# Editing an antibody against a Polyporaceae protein

The target is a reverse transcriptase zinc-binding domain-containing protein from Polyporaceae.

Target sequence: MAEVDSSMPSKEFDALLEGIPRRHANLLVQFRTNHVPLQSYLHRFGRAPDATCPTCLQEPETVAHYLFACPTYSLHRAIHFRTLCFSGRTLRTLLNSRDALRPLFAYINTTGRLRTVFGTLPDPCPDDDDTV

Starting antibody Fv, numbered sequentially along each chain: VH: QVQLVQSGAEVKKPGSSVKVSCKASGYTITNYSMHWVRQAPGQGLEWMGIINPKTGSTYYNQRFKGRVTITADESTSTAYMELSSLRSEDTAVYYCARLPTLTNNKAYWGQGTLVTVSS VL: DIVMTQTPLSLSVTPGQPASISCRSSQSLEDLLGNSRLHWYLQKPGQSPQLLIYKGSNRASGVPDRFSGSGSGTDFTLKISRVEAEDVGVYYCMQDYSYPYTFGQGTKLEIK

In silico complex, binder last:
């Protein structure tokens, strides 16, 4: 089972969810609660034959593996997470920071790993003036 | 005892194909992924790809794009690597290997299979 | 592809003396879980590679404590505190940070 930081403050997380579209909020909740349909989750609930990551094939596909370690997605992390402050490089930082929303969903979209379940998720912060 | 035993040496002509076998014993083959690595004479090691024997899913080094096929047969506990359109630079010792994971820090390598490609 | 550069490529050591091998990667091998995705293998003459050090500094089972690994980021070192005759072979660093997995060119260790 992937380790999720159960100490995350619920009020901070709830405030983050209020400012984003419902589809994005639902997926963030799944990541935080370890209910995202990655291979370790699917195996735990009898929906997959093993927990092995279907893209790298080497390690169990936990939330931690998908976001932080999978060798298939090393370039995606280098591109999309480059601008994040990693002084507290943790699941908590990535899932609770407004500054992490756009990089996180760009990572999720460009890996394509969850597309069959959630489709492509538009930019969660459309009101920002970063379009050119 | 975990053991990976490979098929014997082969001599091939350019343009042909070779299929190397790797029989696993001492563990259930579908519990761990299998890697293939080659070593040209007097040269270093080159990773070729990986298979999950439970699902048959593979990931290949792009240097072998379109020429390598890795398969596994659970009923015989055997993995296979096939390399097509052989060239003289494909002359190498080919290894199967079970490499460490987060939860298992052991590595096991087959004895190697020399494939010689000559006209 | 991540390029792994070993120095020296050849090393001749008097028995009982220390040896040091450097491995430099073209990019950081530190994953976001805090693991150094750098490993050391020894290939003795006529044998398959065998794991010596995993994740930068952890000795594999059965590996003598005269072997140690250190470093982080892009710079890693394998040290042998007192070289013995059985240590002869080619040493490889290897990364599993990013596909494709890549190896250094190898460092051949010989006894003087």
């Amino acid at each position: 089972m992937a380790e999720v930081d159960s100490s995350m403050p619920s009020k901070e997380f709830d405030a983050l969810l209020e400012g984003i579209p419902r589809r994005h909020a639902n997926l963030l909740v799944q990541f935080r609660t370890n209910h995202v349909p990655l291979q370790s989750y699917l195996h735990r609930f009898g929906r997959a034959p093993d927990a092995t990551c279907p893209t790298c094939l080497q390690e169990p596909e936990t939330v931690a593996h998908y976001l932080f370690a999978c060798p298939t997605y090393s370039l995606h992390r280098a591109i999309h997470f480059r601008t994040l402050c990693f002084s507290g490089r943790t699941l908590r930082t990535l899932l609770n920071s407004r500054d992490a929303l756009r990089p996180l969903f760009a990572y999720i979209n460009t890996t394509g790993r969850l597309r069959t379940v959630f489709g492509t998720l538009p930019d969660p912060c459309p009101d920002d003036d970063d379009t050119v | 005892q975990v053991q990976l035993v490979q098929s014997g040496a082969e001599v091939k002509k350019p343009g042909s194909s070779v299929k190397v076998s790797c029989k696993a014993s001492g563990y259930t083959i579908t519990n761990y992924s299998m890697h293939w690595v080659r070593q040209a004479p007097g040269q270093g090691l080159e990773w070729m790809g990986i298979i999950n024997p439970k699902t048959g899913s593979t990931y290949y080094n792009q240097r072998f794009k379109g020429r390598v096929t890795i398969t596994a047969d659970e009923s015989t506990s055997t993995a296979y690597m096939e390399l097509s359109s052989l060239r003289s630079e494909d002359t190498a010792v080919y290894y199967c290997a079970r490499l460490p994971t987060l939860t298992n820090n052991k590595a096991y390598w087959g004895q190697g299979t020399l494939v010689t490609v000559s006209s | 592809d991540i390029v792994m550069t070993q120095t020296p490529l050849s090393l001749s050591v008097t028995p009982g003396q220390p040896a040091s091998i450097s491995c430099r990667s073209s990019q950081s091998l530190e994953d976001l879980l805090g693991n150094s995705r750098l490993h050391w293998y020894l290939q003795k003459p006529g044998q398959s590679p065998q794991l010596l050090i995993y994740k930068g500094s952890n000795r594999a089972s059965g590996v003598p404590d005269r072997f140690s690994g250190s470093g982080s980021g892009t710079d890693f070192t394998l040290k042998i505190s007192r070289v013995e005759a059985e240590d002869v072979g080619v040493y490889y660093c290897m990364q599993d940070y990013s596909y494709p997995y890549t190896f250094g060119q190898g460092t051949k260790l010989e006894i003087k």

Every structure and binding change described here is a computational prediction, not a laboratory observation.

## The light chain loops and heavy CDR3

Problem: Round 1 takes the starting design as the reference. Light L32 lies against target F68 and R89, sharing a backbone hydrogen bond with F68, while light Y97 rests on target S74. Would you expect light L32I and Y97F to help engagement?

Solution: No, they should hinder it badly, so the reference stays. Both edits look conservative, yet the model finds no reliable binding arrangement, leaving no contacts to explain why.

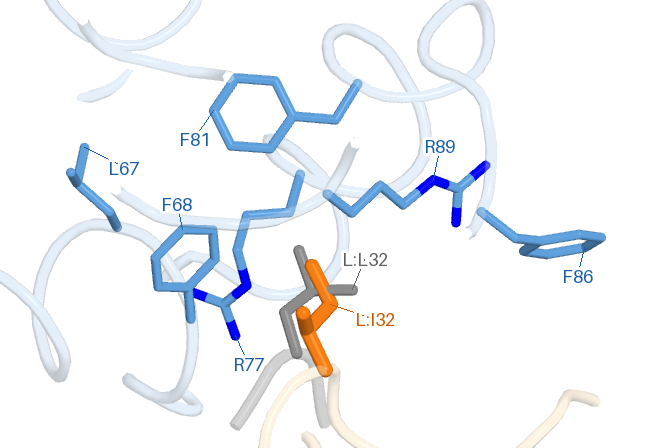
Light L32I near target F68 and R89, with the old side chain gray, the new one orange and target residues blue. Each close-up shows one of several predicted models, with close polar atoms joined by dashes; the text counts only contacts that most of the models share.

Problem: Light L33 touches target A64, F68 and A69, and light S98 hydrogen-bonds to target S74. Light Y99 lies against target C56 and P71, bonding to both backbones. Is binding preserved in round 2, with light L33E, S98D and Y99R?

Solution: No, predicted binding is reduced, and the edits are dropped. Light E33 loses target A64, light D98 touches target S74 without bonding, and light R99 bonds to target T72 and the T55 backbone. The new carboxylates may suit these uncharged patches poorly.

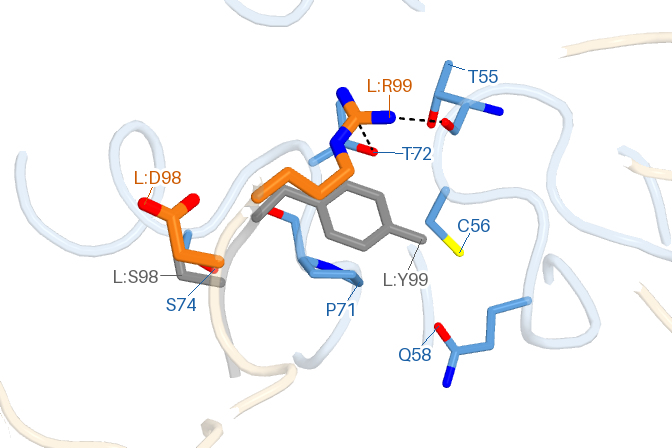
Light Y99R and S98D beside target T55, C56, P71, T72 and S74.

Problem: Heavy T55 grazes target P49, and the heavy P100 backbone hydrogen-bonds to target Q58. Would the antibody bind better or worse after round 3's heavy T55V and P100K?

Solution: Far worse, the model predicts, and neither edit is kept. The complex becomes uncertain. Losing proline might loosen CDR3, though the two edits cannot be separated.

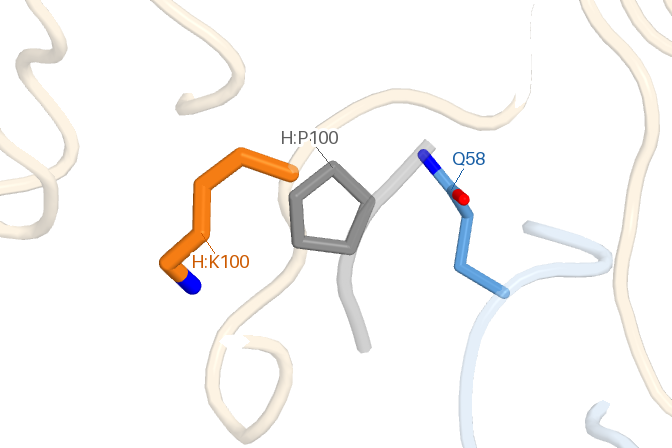
Heavy P100K next to target Q58.

Problem: Heavy L102 touches target E59 and bonds to it through its own backbone, while light Y97 and S98 meet target S74. Does round 4, combining heavy L102R with light Y97H and S98I, strengthen the hold?

Solution: No, predicted binding gets much weaker, so the reference stands. Heavy R102 keeps the bond but loses the packing. Light H97 adds a backbone bond to target S74, but light I98 has no hydroxyl to bond with, and light Y99 loses its backbone bond to target P71. Those losses may outweigh the gain.

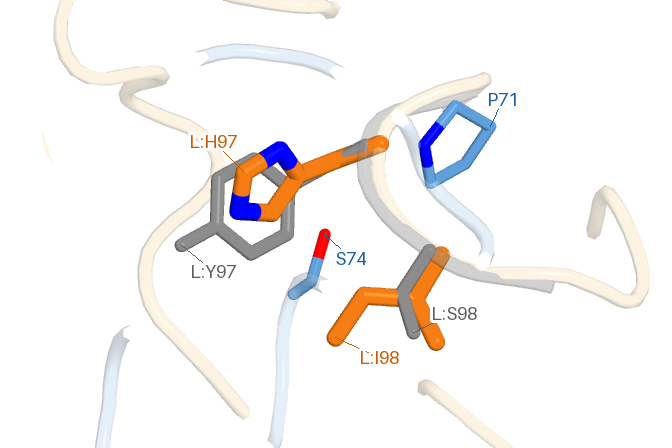
Light Y97H and S98I beside target P71 and S74.

Problem: Heavy L99 only brushes target Q58, while light L32 sits against target F68 and R89. Would you expect round 5's heavy L99D and light L32N to help?

Solution: No, they should hinder engagement severely, and both are discarded. No dependable structure emerges. Burying polar groups in place of leucines could be costly, but that is conjecture.

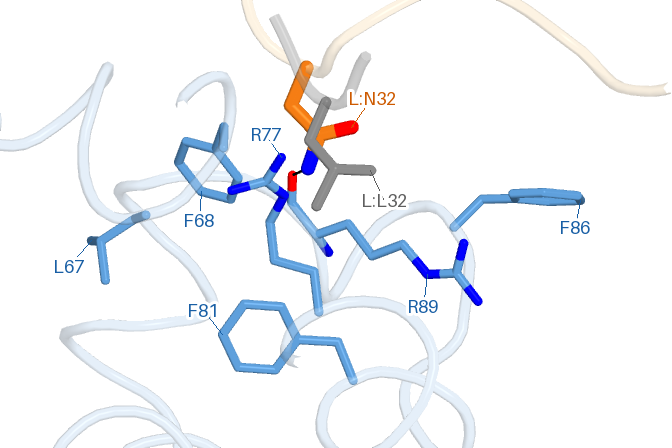
Light L32N among target F68, F81 and R89.

## The heavy chain around target L57

Problem: Heavy S33 hydrogen-bonds to the backbone of target L57, a residue that heavy S57 also touches. Is binding preserved in round 6, with heavy S33V and S57F?

Solution: No, it is predicted to fall sharply, leaving the reference unchanged. The model cannot place this variant confidently. Valine lacks serine's bonding hydroxyl, which may matter, as may phenylalanine's bulk.

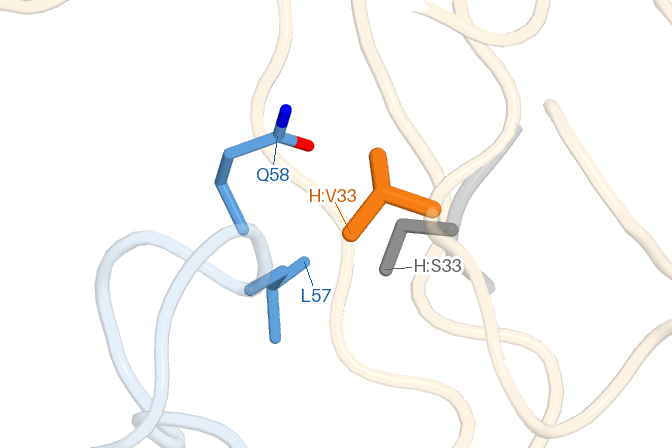
Heavy S33V near target L57 and Q58, with the variant laid onto the reference's pose.

Problem: Round 7 pairs heavy S33T with heavy L102Y, replacing the serine bonded to target L57 and the leucine resting on target E59. Would binding be better or worse?

Solution: Worse, according to the model, so neither stays. Heavy T33 touches target Q58 instead of making the serine's bond. Heavy Y102 packs against target E59 and A69 but loses its backbone bond, and heavy N52 switches from target D50 to the L57 backbone. The larger side chains seem to shift the fit.

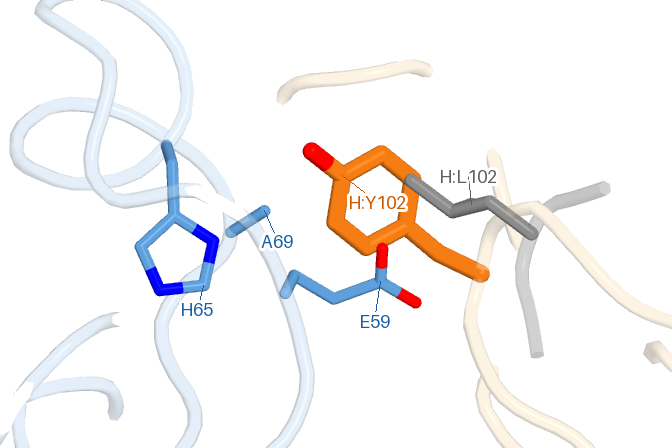
Heavy L102Y near target E59, H65 and A69, with the old binder laid onto the new pose.

## Light CDR3 and its neighbors

Problem: Heavy A107 has no lasting target contact, light S98 bonds to target S74, and light Y99 holds target C56 and P71. Does round 8, with heavy A107S and light S98T and Y99R, strengthen the hold?

Solution: Yes, predicted binding strengthens, and this becomes the reference. Light T98 bonds to the target P71 backbone, and light R99 to target T72 and the T55 backbone. Target Q58 trades hydrogen bonds with heavy H35 and P100 for ones with light D96 and Y101. The same arginine contacts appear in round 2, so the accompanying edits probably decide the difference.

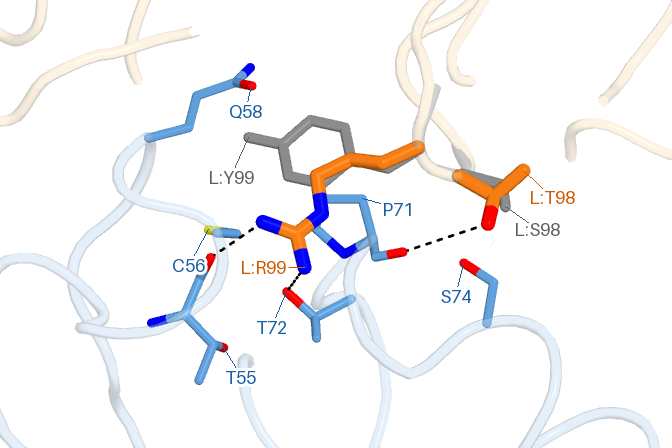
Light Y99R and S98T beside target T55, P71, T72 and S74.

Problem: Heavy P100 now only skims target Q58 and E59. Light D96 bonds to target Q58, and light T98 to target P71. Would you expect round 9's heavy P100N with light D96N and T98K to help?

Solution: No, they should hinder engagement greatly, and none is retained. With no trustworthy complex to inspect, disruption of the hydrogen bonds to target Q58 and P71 is only a guess.

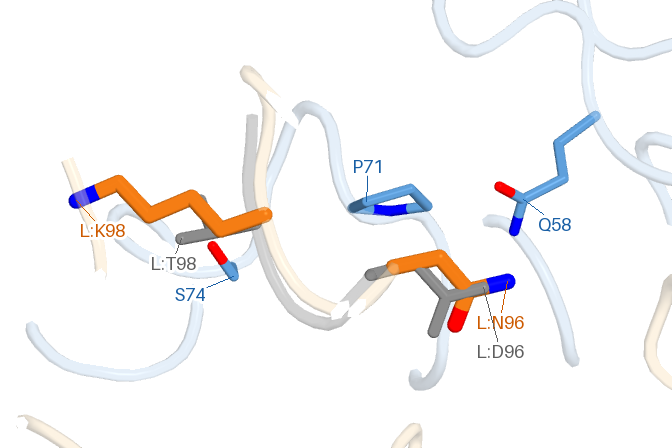
Light T98K and D96N near target Q58, P71 and S74.

Problem: Light T98 bonds to target P71, and light R99 bridges target T55 and T72. Is binding preserved with light T98I and R99K in round 10?

Solution: No, computed binding is greatly reduced, and the reference holds. The arrangement is unresolved, but isoleucine removes a hydroxyl and lysine lacks arginine's broad bonding group, so keeping the charge may not be enough.

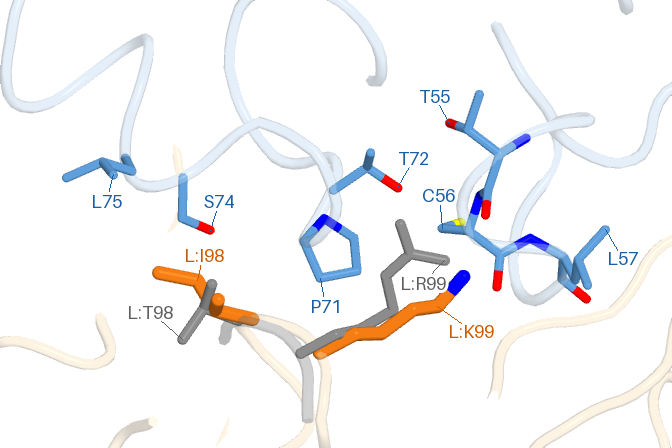
Light R99K and T98I near target T55, P71 and T72, with the variant laid onto the reference's pose.

Problem: Light D31 rests on target A69, and light D96 bonds to target Q58. Would the antibody bind better or worse after round 11's light D31Q and D96F?

Solution: Much worse in the prediction, so both are set aside. The model settles on no clear pose. Phenylalanine cannot replace aspartate's hydrogen bond, although either edit could be responsible.

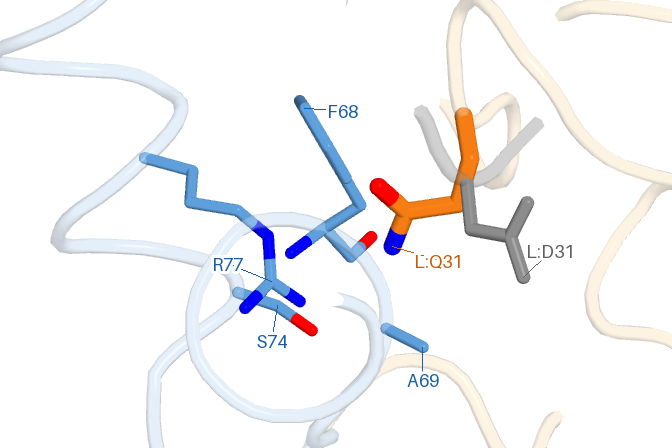
Light D31Q near target F68, A69, S74 and R77.

## Around target L57, Q58 and F68

Problem: In the reference, heavy S57 scarcely reaches target L57. Light L32 lies against target F68 and R77, with a backbone bond to F68. Do heavy S57R and light L32G strengthen the hold in round 12?

Solution: Yes, modelled binding strengthens, and both join the reference. Heavy R57 lies along target P54 and L57, while light G32 keeps the backbone bond. Arginine's reach may add useful packing, and the leucine side chain appears dispensable here, but neither edit is tested alone.

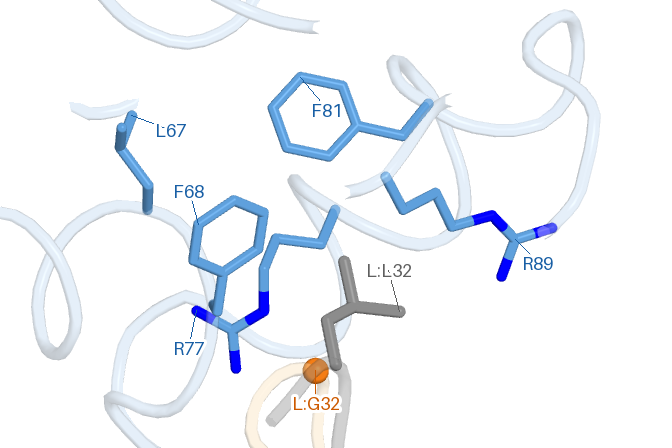
Light L32G near target F68, R77 and R89.

Problem: Heavy N104, in CDR3, makes no persistent target contact. Would you expect round 13's heavy N104D to help?

Solution: No, predicted engagement seems unaffected, and the edit is not adopted. The aspartate has no steady contact either, which probably explains why its charge matters little.

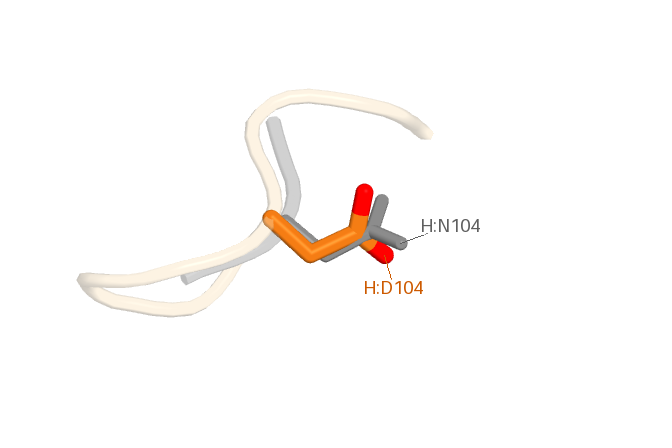
Heavy N104D, with no target residue close enough to draw.

Problem: Light P100, in CDR3, also lacks a stable target contact. Is binding preserved in round 14's light P100E variant?

Solution: Preserved and improved, the model predicts, making this the reference. Light E100 gains no steady contact itself. However, heavy H35 and P100 regain their bonds to target Q58 as light D96 lets go, and light R99 settles against target C56. Light L33 loses target A64, and light R37 loses its salt bridge to target E59. The benefit looks indirect, perhaps from a change in loop shape.

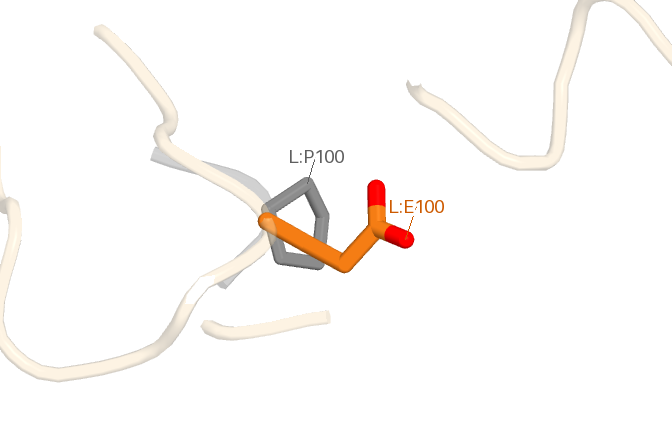
Light P100E, with no target residue near enough to show.

Problem: Heavy S33 still hydrogen-bonds to the target L57 backbone. Would binding be better or worse after round 15's heavy S33Y?

Solution: Far worse, by prediction, so serine stays. No convincing complex emerges. The ring is probably too large for a spot where a short hydroxyl reaches the target's backbone.

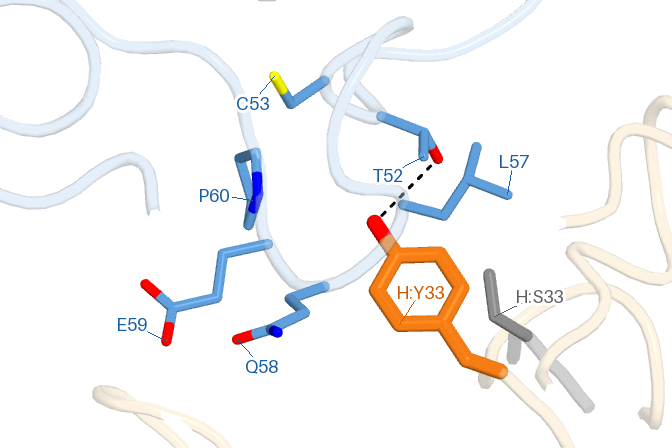
Heavy S33Y among target C53, L57, Q58 and E59.

## What this target wants

The best design comes from round 14 and is predicted to bind far better than the start, with a confidently modelled interface. It carries heavy S57R and A107S, plus light L32G, S98T, Y99R and P100E.

Final sequence: VH: QVQLVQSGAEVKKPGSSVKVSCKASGYTITNYSMHWVRQAPGQGLEWMGIINPKTGRTYYNQRFKGRVTITADESTSTAYMELSSLRSEDTAVYYCARLPTLTNNKSYWGQGTLVTVSS VL: DIVMTQTPLSLSVTPGQPASISCRSSQSLEDGLGNSRLHWYLQKPGQSPQLLIYKGSNRASGVPDRFSGSGSGTDFTLKISRVEAEDVGVYYCMQDYTREYTFGQGTKLEIK

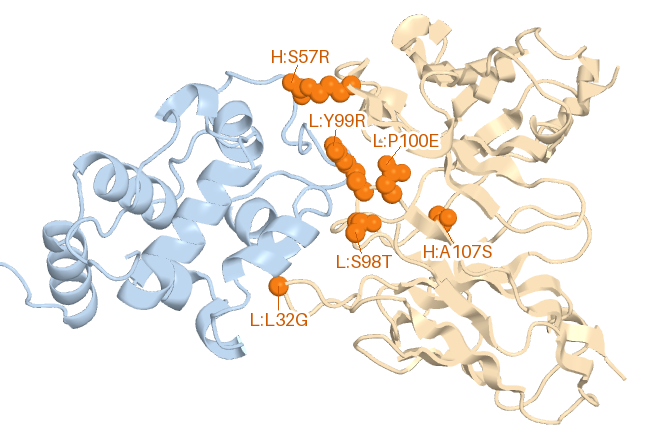
The final complex, with the target pale blue, the binder pale orange and side chains that differ from the start as orange spheres.

The predictions favor hydrogen bonds along target L57, Q58 and E59, supplied by a small serine at heavy 33, by heavy H35, and by the backbones of heavy P100 and L102. Nearby, heavy N52 bonds to target D50, while heavy I50 and the long side chains of K54 and R57 provide packing.

On the light chain, they favor a backbone bond from position 32 to target F68, which glycine can supply, and a hydrophobic L33 against target F68 and A69. Light Y97 covers target S74. A small hydroxyl side chain is preferred at light 98, beside an arginine at light 99 that reaches target T55, C56 and T72.

The clearest thing to avoid is bulk at heavy 33. Variants that replace heavy P100, heavy L102 or light D96, or put a charge or isoleucine at light 98, also fare worse in the predictions, though always alongside other edits.